Scientist: How does an antibody grip a helical surface where aromatic and aliphatic side chains lie among charges of both signs? The target is a J domain-containing protein from an uncultured Caudovirales phage.

Target sequence: MTPHELEDIYRAATALSRDRATDEVLRRMEQAYIEKWKMSHPDRGDDRDDAYRMVRAIGEFRNELTALAAEPTVTAFNRRLKRGP

Starting antibody Fv: VH: DVQLQESGPSLVKPSQTLSLTCSVTGDSITSKDWSWIRKFPGNRLEYMGYVDVKGNTYYNPSLKSRISITRDTSKNQYYLDLNSVTTEDTATYYCANMPGEYWGQGTLVTVSA VL: DIVLTQSPATLSVTPGNSVSLSCRASQSISSLFHWYQQKSHESPRLLIKFISNLDSGIPSRFSGSGSGTDFTLSINSVETEDFGMYFCQQESSPPFTFGGGTKLEIK

The predicted pose of the binder on its target:
Amino acid sequence: MTPHELEDIYRAATALSRDRATDEVLRRMEQAYIEKWKMSHPDRGDDRDDAYRMVRAIGEFRNELTALAAEPTVTAFNRRLKRGP
Amino acid sequence: DVQLQESGPSLVKPSQTLSLTCSVTGDSITSKDWSWIRKFPGNRLEYMGYVDVKGNTYYNPSLKSRISITRDTSKNQYYLDLNSVTTEDTATYYCANMPGEYWGQGTLVTVSA
Amino acid sequence: DIVLTQSPATLSVTPGNSVSLSCRASQSISSLFHWYQQKSHESPRLLIKFISNLDSGIPSRFSGSGSGTDFTLSINSVETEDFGMYFCQQESSPPFTFGGGTKLEIK
């Protein structure tokens, strides 16, 4: 992957990490799995474990997105963009 | 009914490796994510790390490369190794699943010369 | 690191009264936020997971609320078995962290 292609990826990650629609989708997914946990039968511990892992996976997605946006190249590139249109 | 039990030494000398075992009964160790948590004198809790259902690990950066968490699925046990201990590692050590529905009883480990 | 600040450090209450315990995060956290109780000489016990969902077997006098950086554990009509330490925990951003705790004691 070229340096230019990497810069485009890092810039897109910064935009996604701040995007309200992306945040709302992730929040709705989290709540849906929490509801599945609440609706699961007490005898079905594996269903509860699955719901927990899904909420954790969504959180990991957010963390990976933040980490990608924080790369030094993306940070320097984002400072230059703050002066643009 | 899931039960966890910590075992290992209660006294470890500085610079040695602290090694603890968590024995799990009532569930397969491959069905849950398992963590180590410690409580220092003064009631401060620290999340040390975990091993997930696939055997992948996460470690708290504060422990750097000193920590290792492993498991043995045939014995239904998972382990903590903490290298190069100092008196600041004196704490009660707990094993627990995530998000902490089941905890062991805790074991006090004192690091002293 | 996300710092969880619990207040007050100690809360004295007469059984039968209601209390609220605060946990404030240094940055916004997701739904991966839990409350634990630890009585003297016992292991921590999960009370509430995902901010507001009581764990199995936890009395309905316990409730949790909050979002973003402000979270509250409420106990309606405190009973003598409720005295002990209460800790909040976040799993929103590694490293996962606990609050410093609130000691609930008899007045």

Colleague: It has to cover the nonpolar groups while leaving the charges with partners or water. Every structure and change in binding here is a prediction, with no measurement behind it. Numbering is sequential along each chain, and binder residues carry VH or VL, while target residues have no prefix.

Scientist: What does the first round, VH D33F in CDR-H1, do?

Colleague: It ranks worse than the start. The aspartate lies at the edge of R53 and R56, and the variant cannot be placed reliably. Removing a negative charge beside two arginines may be the cost.

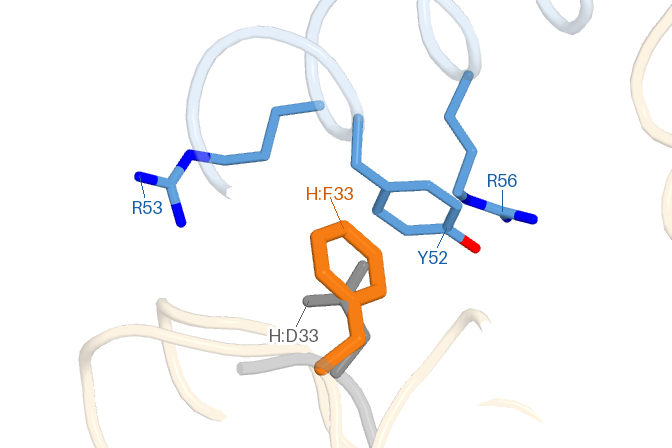
VH D33F beside Y52, R53 and R56, with the old side chain gray, the new one orange and target residues blue. Here and below, any dashes link polar atoms that lie close in one sampled model; the discussion ignores those that don't recur across predictions.

Scientist: And VH Y50E in CDR-H2 with VL L32I in CDR-L1?

Colleague: Predicted binding is reduced. The tyrosine hydrogen-bonds to R56, and the leucine rests against V55 and R56. The variant's position is uncertain, and neither substitution can be blamed alone.

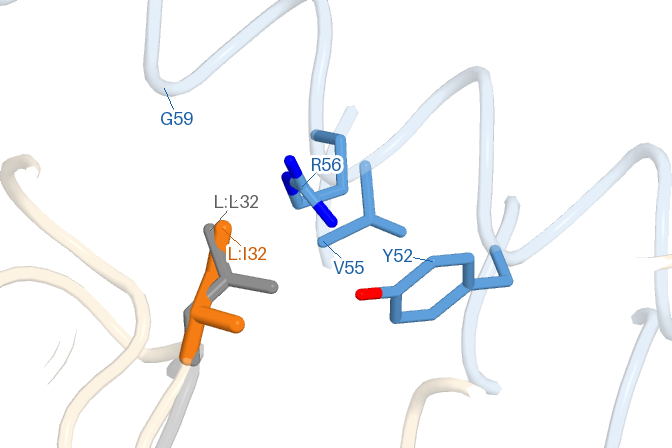
VL L32I near Y52, V55 and R56.

Scientist: What if VH Y50E comes with VH M98F in CDR-H3?

Colleague: That also comes out behind in the prediction. It alters both the partner of R56 and a methionine lying against Y52, and gives no dependable structure. Both pairs containing VH Y50E lose, hinting that an opposite charge alone does not satisfy R56.

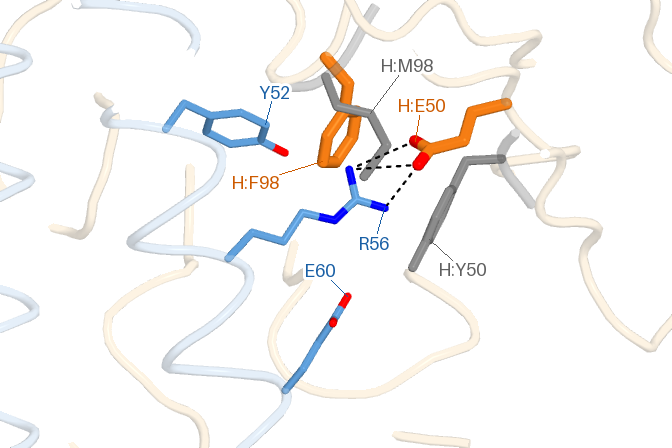
VH Y50E and VH M98F with Y52, R56 and E60.

Scientist: What about VH M98V alone?

Colleague: It is inferior by the score. Valine still meets Y52, and VH Y50 gains packing against R56, so the contacts do not explain the loss. Perhaps the longer, flexible methionine fits better.

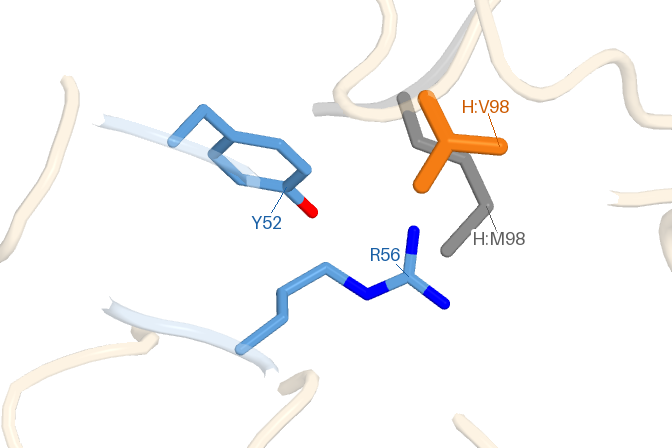
VH M98V beside Y52 and R56.

Scientist: How does VL S93N in CDR-L3 fare?

Colleague: Predicted binding is essentially unchanged, so the start remains the running best. Serine only grazes N63, whereas asparagine hydrogen-bonds to it. That bond may merely replace one with water.

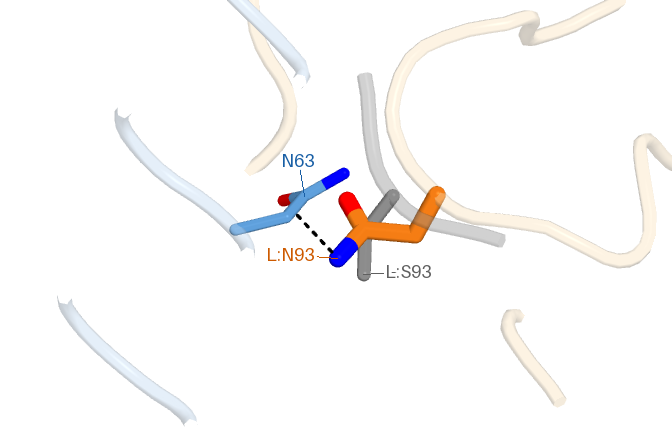
VL S93N next to N63.

Scientist: And VH V53G in CDR-H2 together with VL S93A?

Colleague: The pair ranks about level and is not kept. Glycine gives up most of valine's contact with R53, while VH D33 gains a salt bridge to that arginine, possibly in compensation. Alanine, like serine, just brushes N63.

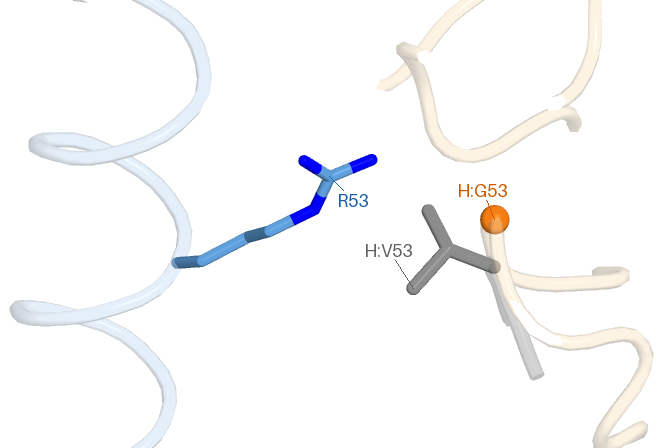
VH V53G next to R53.

Scientist: What happens with VL S30H and VL L32E, both in CDR-L1?

Colleague: They are predicted to impair binding. Serine hardly reaches E30, while histidine lies against R62 and hydrogen-bonds to it. Glutamate keeps leucine's contact with V55 but loses R56 and sits near the negative E30. That repulsion and lost packing may outweigh the histidine's contacts.

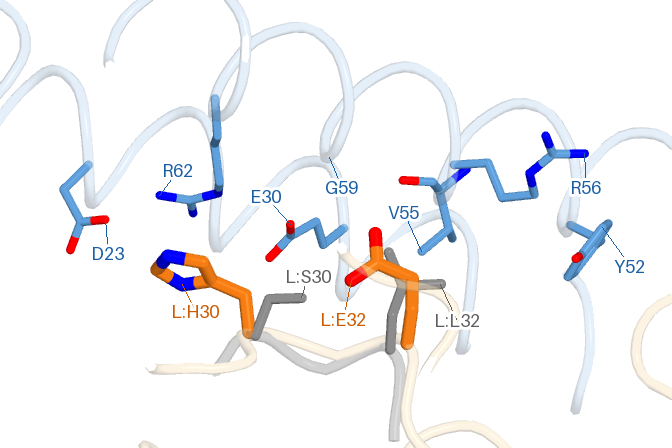
VL S30H and VL L32E among E30, V55, R56 and R62.

Scientist: What about VL S92N in CDR-L3?

Colleague: It ranks better and becomes the running best. The backbone hydrogen bond to N63 persists, and the gains appear nearby: VL S30 hydrogen-bonds to E30 and leans on R62, and VL S93 hydrogen-bonds to N63. Asparagine may help by settling the two loops against the target.

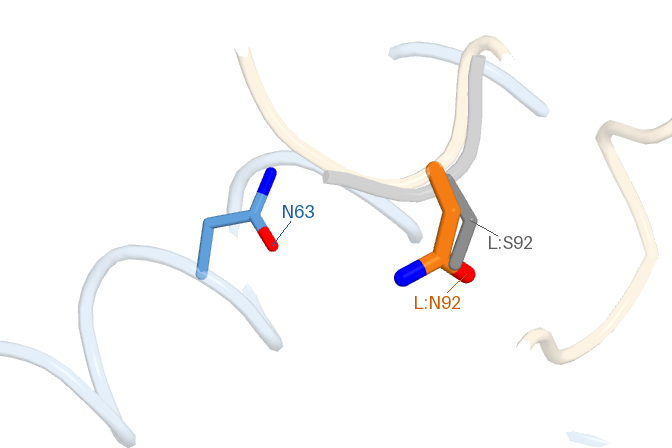
VL S92N beside N63.

Scientist: With that carried forward, what does VL S31W in CDR-L1 do?

Colleague: Predicted binding is sharply reduced. Serine sits just within reach of E30, Q31, I34 and V55. The variant has no trustworthy placement, but tryptophan is plausibly too large for that space.

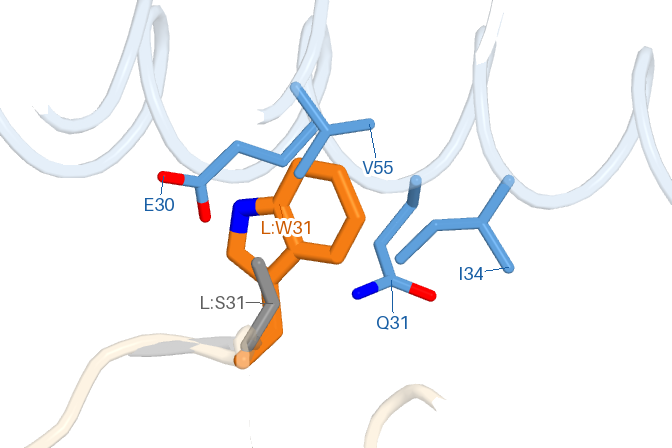
VL S31W laid onto the earlier design's pose, near E30, Q31, I34 and V55.

Scientist: And VH D33S with VL L32I?

Colleague: This round ranks far worse. In the running best, VH D33 forms a salt bridge with R56, whereas serine hydrogen-bonds to D49. Isoleucine keeps V55 and R56 and adds Y52, but the binder shifts. VH S31 leaves R53 for D43 and G45, VH K32 loses its packing against D49, and VH D52 approaches that like charge. The aspartate may be an anchor, though this pair does not isolate it.

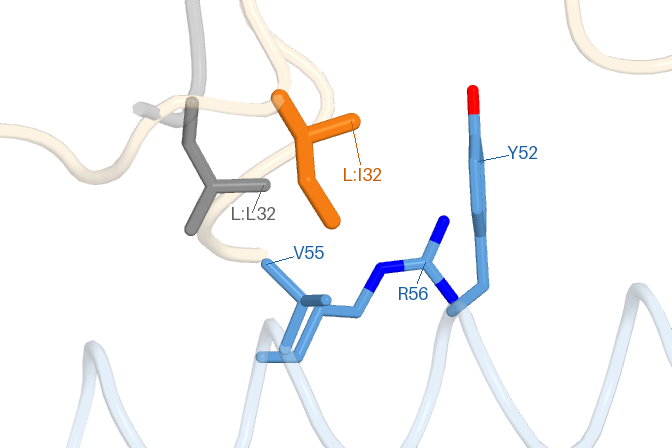
VL L32I with Y52, V55 and R56.

Scientist: How about VL N53F in CDR-L2 with VL P94S in CDR-L3?

Colleague: They come out behind in the prediction. Phenylalanine adds I34 to asparagine's contacts with W37 and K38. Serine loses proline's faint touch on N63, and VL S30 comes away from R62. A looser CDR-L3 could be responsible, but so could the bulky ring.

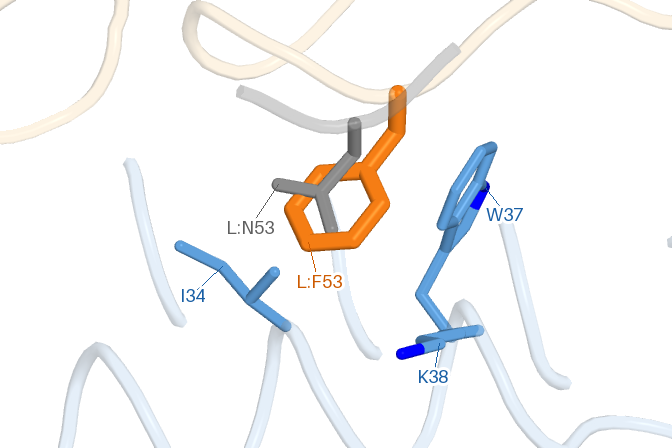
VL N53F beside I34, W37 and K38.

Scientist: What do VH P99L and VH E101R do in CDR-H3?

Colleague: Predicted binding is improved, and both join the running best. Proline meets only Y52, while leucine spans R48, D49 and Y52. Arginine removes glutamate's repulsion with D49, though it sits near the positive R48. Elsewhere, VH D33 gains a salt bridge to R53, VH M98 reaches R56, VL K49 reaches Y52, and VH D27 is no longer close to D49. Broader packing and less acid near D49 may both contribute.

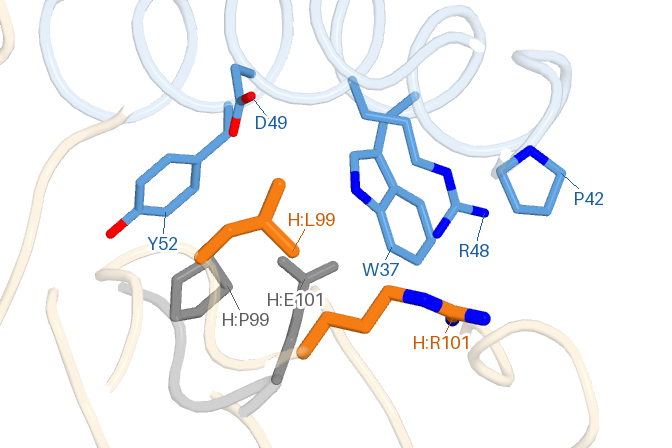
VH P99L and VH E101R around R48, D49 and Y52.

Scientist: From there, what about VL S31N with VL D55N in CDR-L2?

Colleague: The pair is inferior by the score. VL N31 turns serine's marginal contacts into hydrogen bonds with E30 and Q31 and packing against I34. However, VL D55 forms a salt bridge with R48, and its neutral replacement only skims R48 and W37. The charge pair may be worth more than the new bonds.

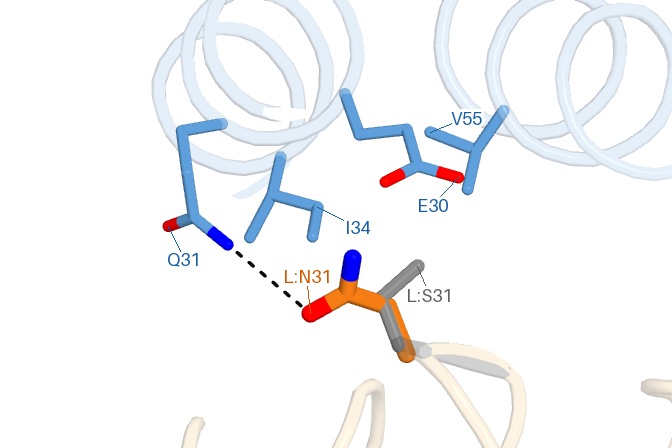
VL S31N among E30, Q31, I34 and V55.

Scientist: And VH K32T in CDR-H1?

Colleague: It is predicted to impair binding. Lysine's salt bridge with D49 becomes a hydrogen bond from threonine, which suggests that D49 is better served by a long, positive partner.

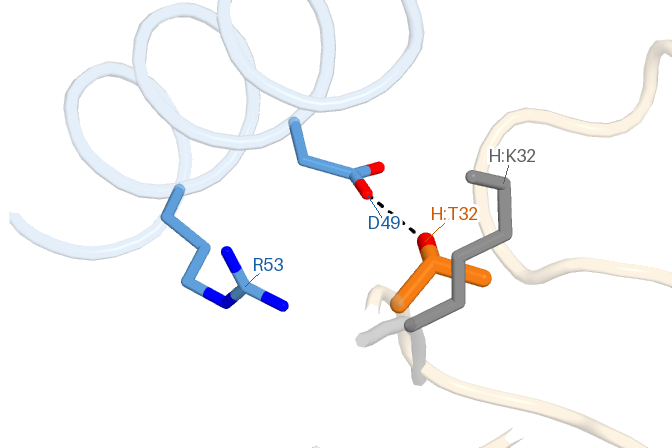
VH K32T near D49 and R53.

Scientist: What does VL N53T change?

Colleague: The prediction is about even, and asparagine stays. Threonine lies against W37 and K38 just as asparagine does, so either modest polar side chain seems to fit.

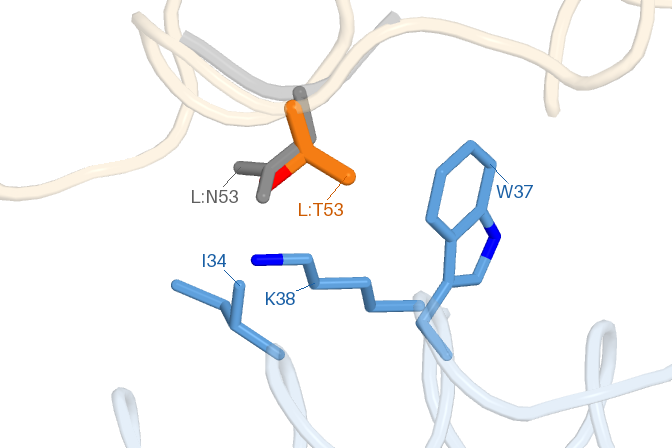
VL N53T with I34, W37 and K38.

Scientist: How does VH L99F fare?

Colleague: It ranks worse. The ring keeps Y52 and reaches W37 but gives up R48 and D49, and the salt bridge from VL D55 to R48 disappears. Its bulk may disturb the arrangement around R48.

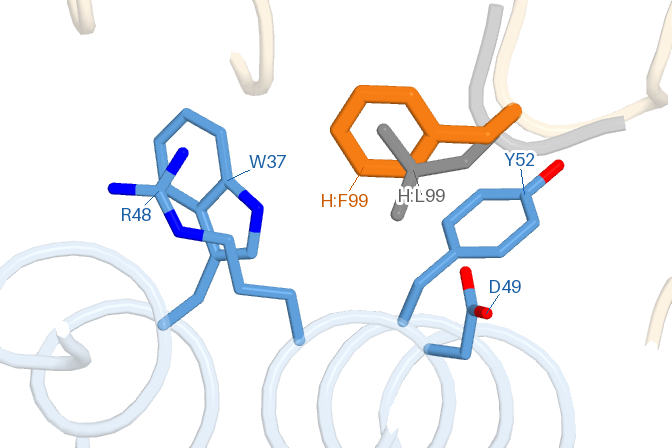
VH L99F among W37, R48, D49 and Y52.

Scientist: And VH L99N with VL S31P?

Colleague: Predicted binding is about unchanged, so neither is kept. Asparagine holds on to Y52 and trades leucine's other packing for hydrogen bonds to W37 and D49. Proline fits more closely than serine against E30, I34 and V55, while VL S30 loses its bond to E30. Gains and losses may cancel.

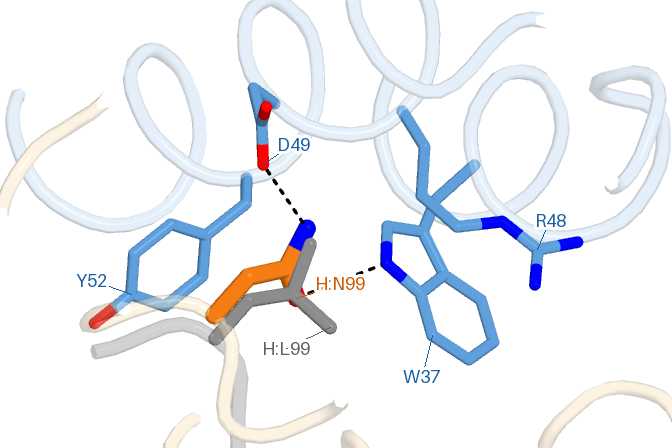
VH L99N among W37, R48, D49 and Y52.

Scientist: What about VL E91N with VL N92S in CDR-L3?

Colleague: That comes out far behind in the prediction, with no reliable structure. The glutamate both rests against Y52 and hydrogen-bonds to it, while VL N92 bonds to N63 through its backbone. Returning to serine undoes an earlier gain, so the glutamate's share of the loss is unclear.

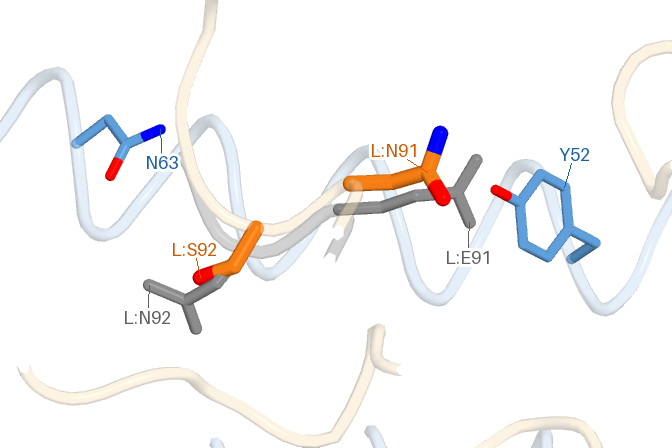
VL E91N and VL N92S beside Y52 and N63.

Scientist: Which design is best overall?

Colleague: The one carrying VL S92N, VH P99L and VH E101R. It ranks far better than the start, and its interface is predicted with moderate confidence.

Its sequence: VH: DVQLQESGPSLVKPSQTLSLTCSVTGDSITSKDWSWIRKFPGNRLEYMGYVDVKGNTYYNPSLKSRISITRDTSKNQYYLDLNSVTTEDTATYYCANMLGRYWGQGTLVTVSA VL: DIVLTQSPATLSVTPGNSVSLSCRASQSISSLFHWYQQKSHESPRLLIKFISNLDSGIPSRFSGSGSGTDFTLSINSVETEDFGMYFCQQENSPPFTFGGGTKLEIK

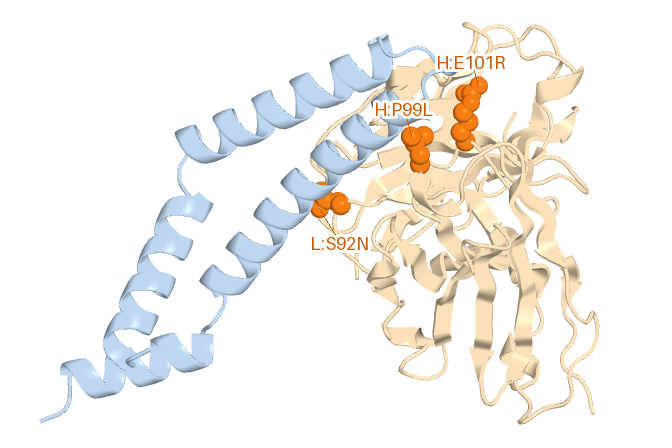
The whole final complex, with the target pale blue, the binder pale orange and side chains that differ from the start as orange spheres.

Scientist: So what does this target want from a binder?

Colleague: The predictions favor nonpolar cover over Y52 and its neighbors, supplied by VH M98, VH L99, VL L32 and VL F50, although that phenylalanine is never varied. Around them lie matched charges: VH K32 with D49, VH D33 with R53, and VL D55 with R48. VH Y50 and VL E91 hydrogen-bond to R56 and Y52 respectively, and asparagine at VL 92 appears to support the polar contacts with E30 and N63.

VL 53 tolerates threonine and VL 93 asparagine, and VH 99 accepts asparagine, at least alongside VL S31P. The predictions argue against tryptophan at VL 31, phenylalanine at VH 99, valine at VH 98 and, less certainly, an acid at VL 32 near E30. They favor adding contact with side chains of moderate size while keeping the salt bridges intact.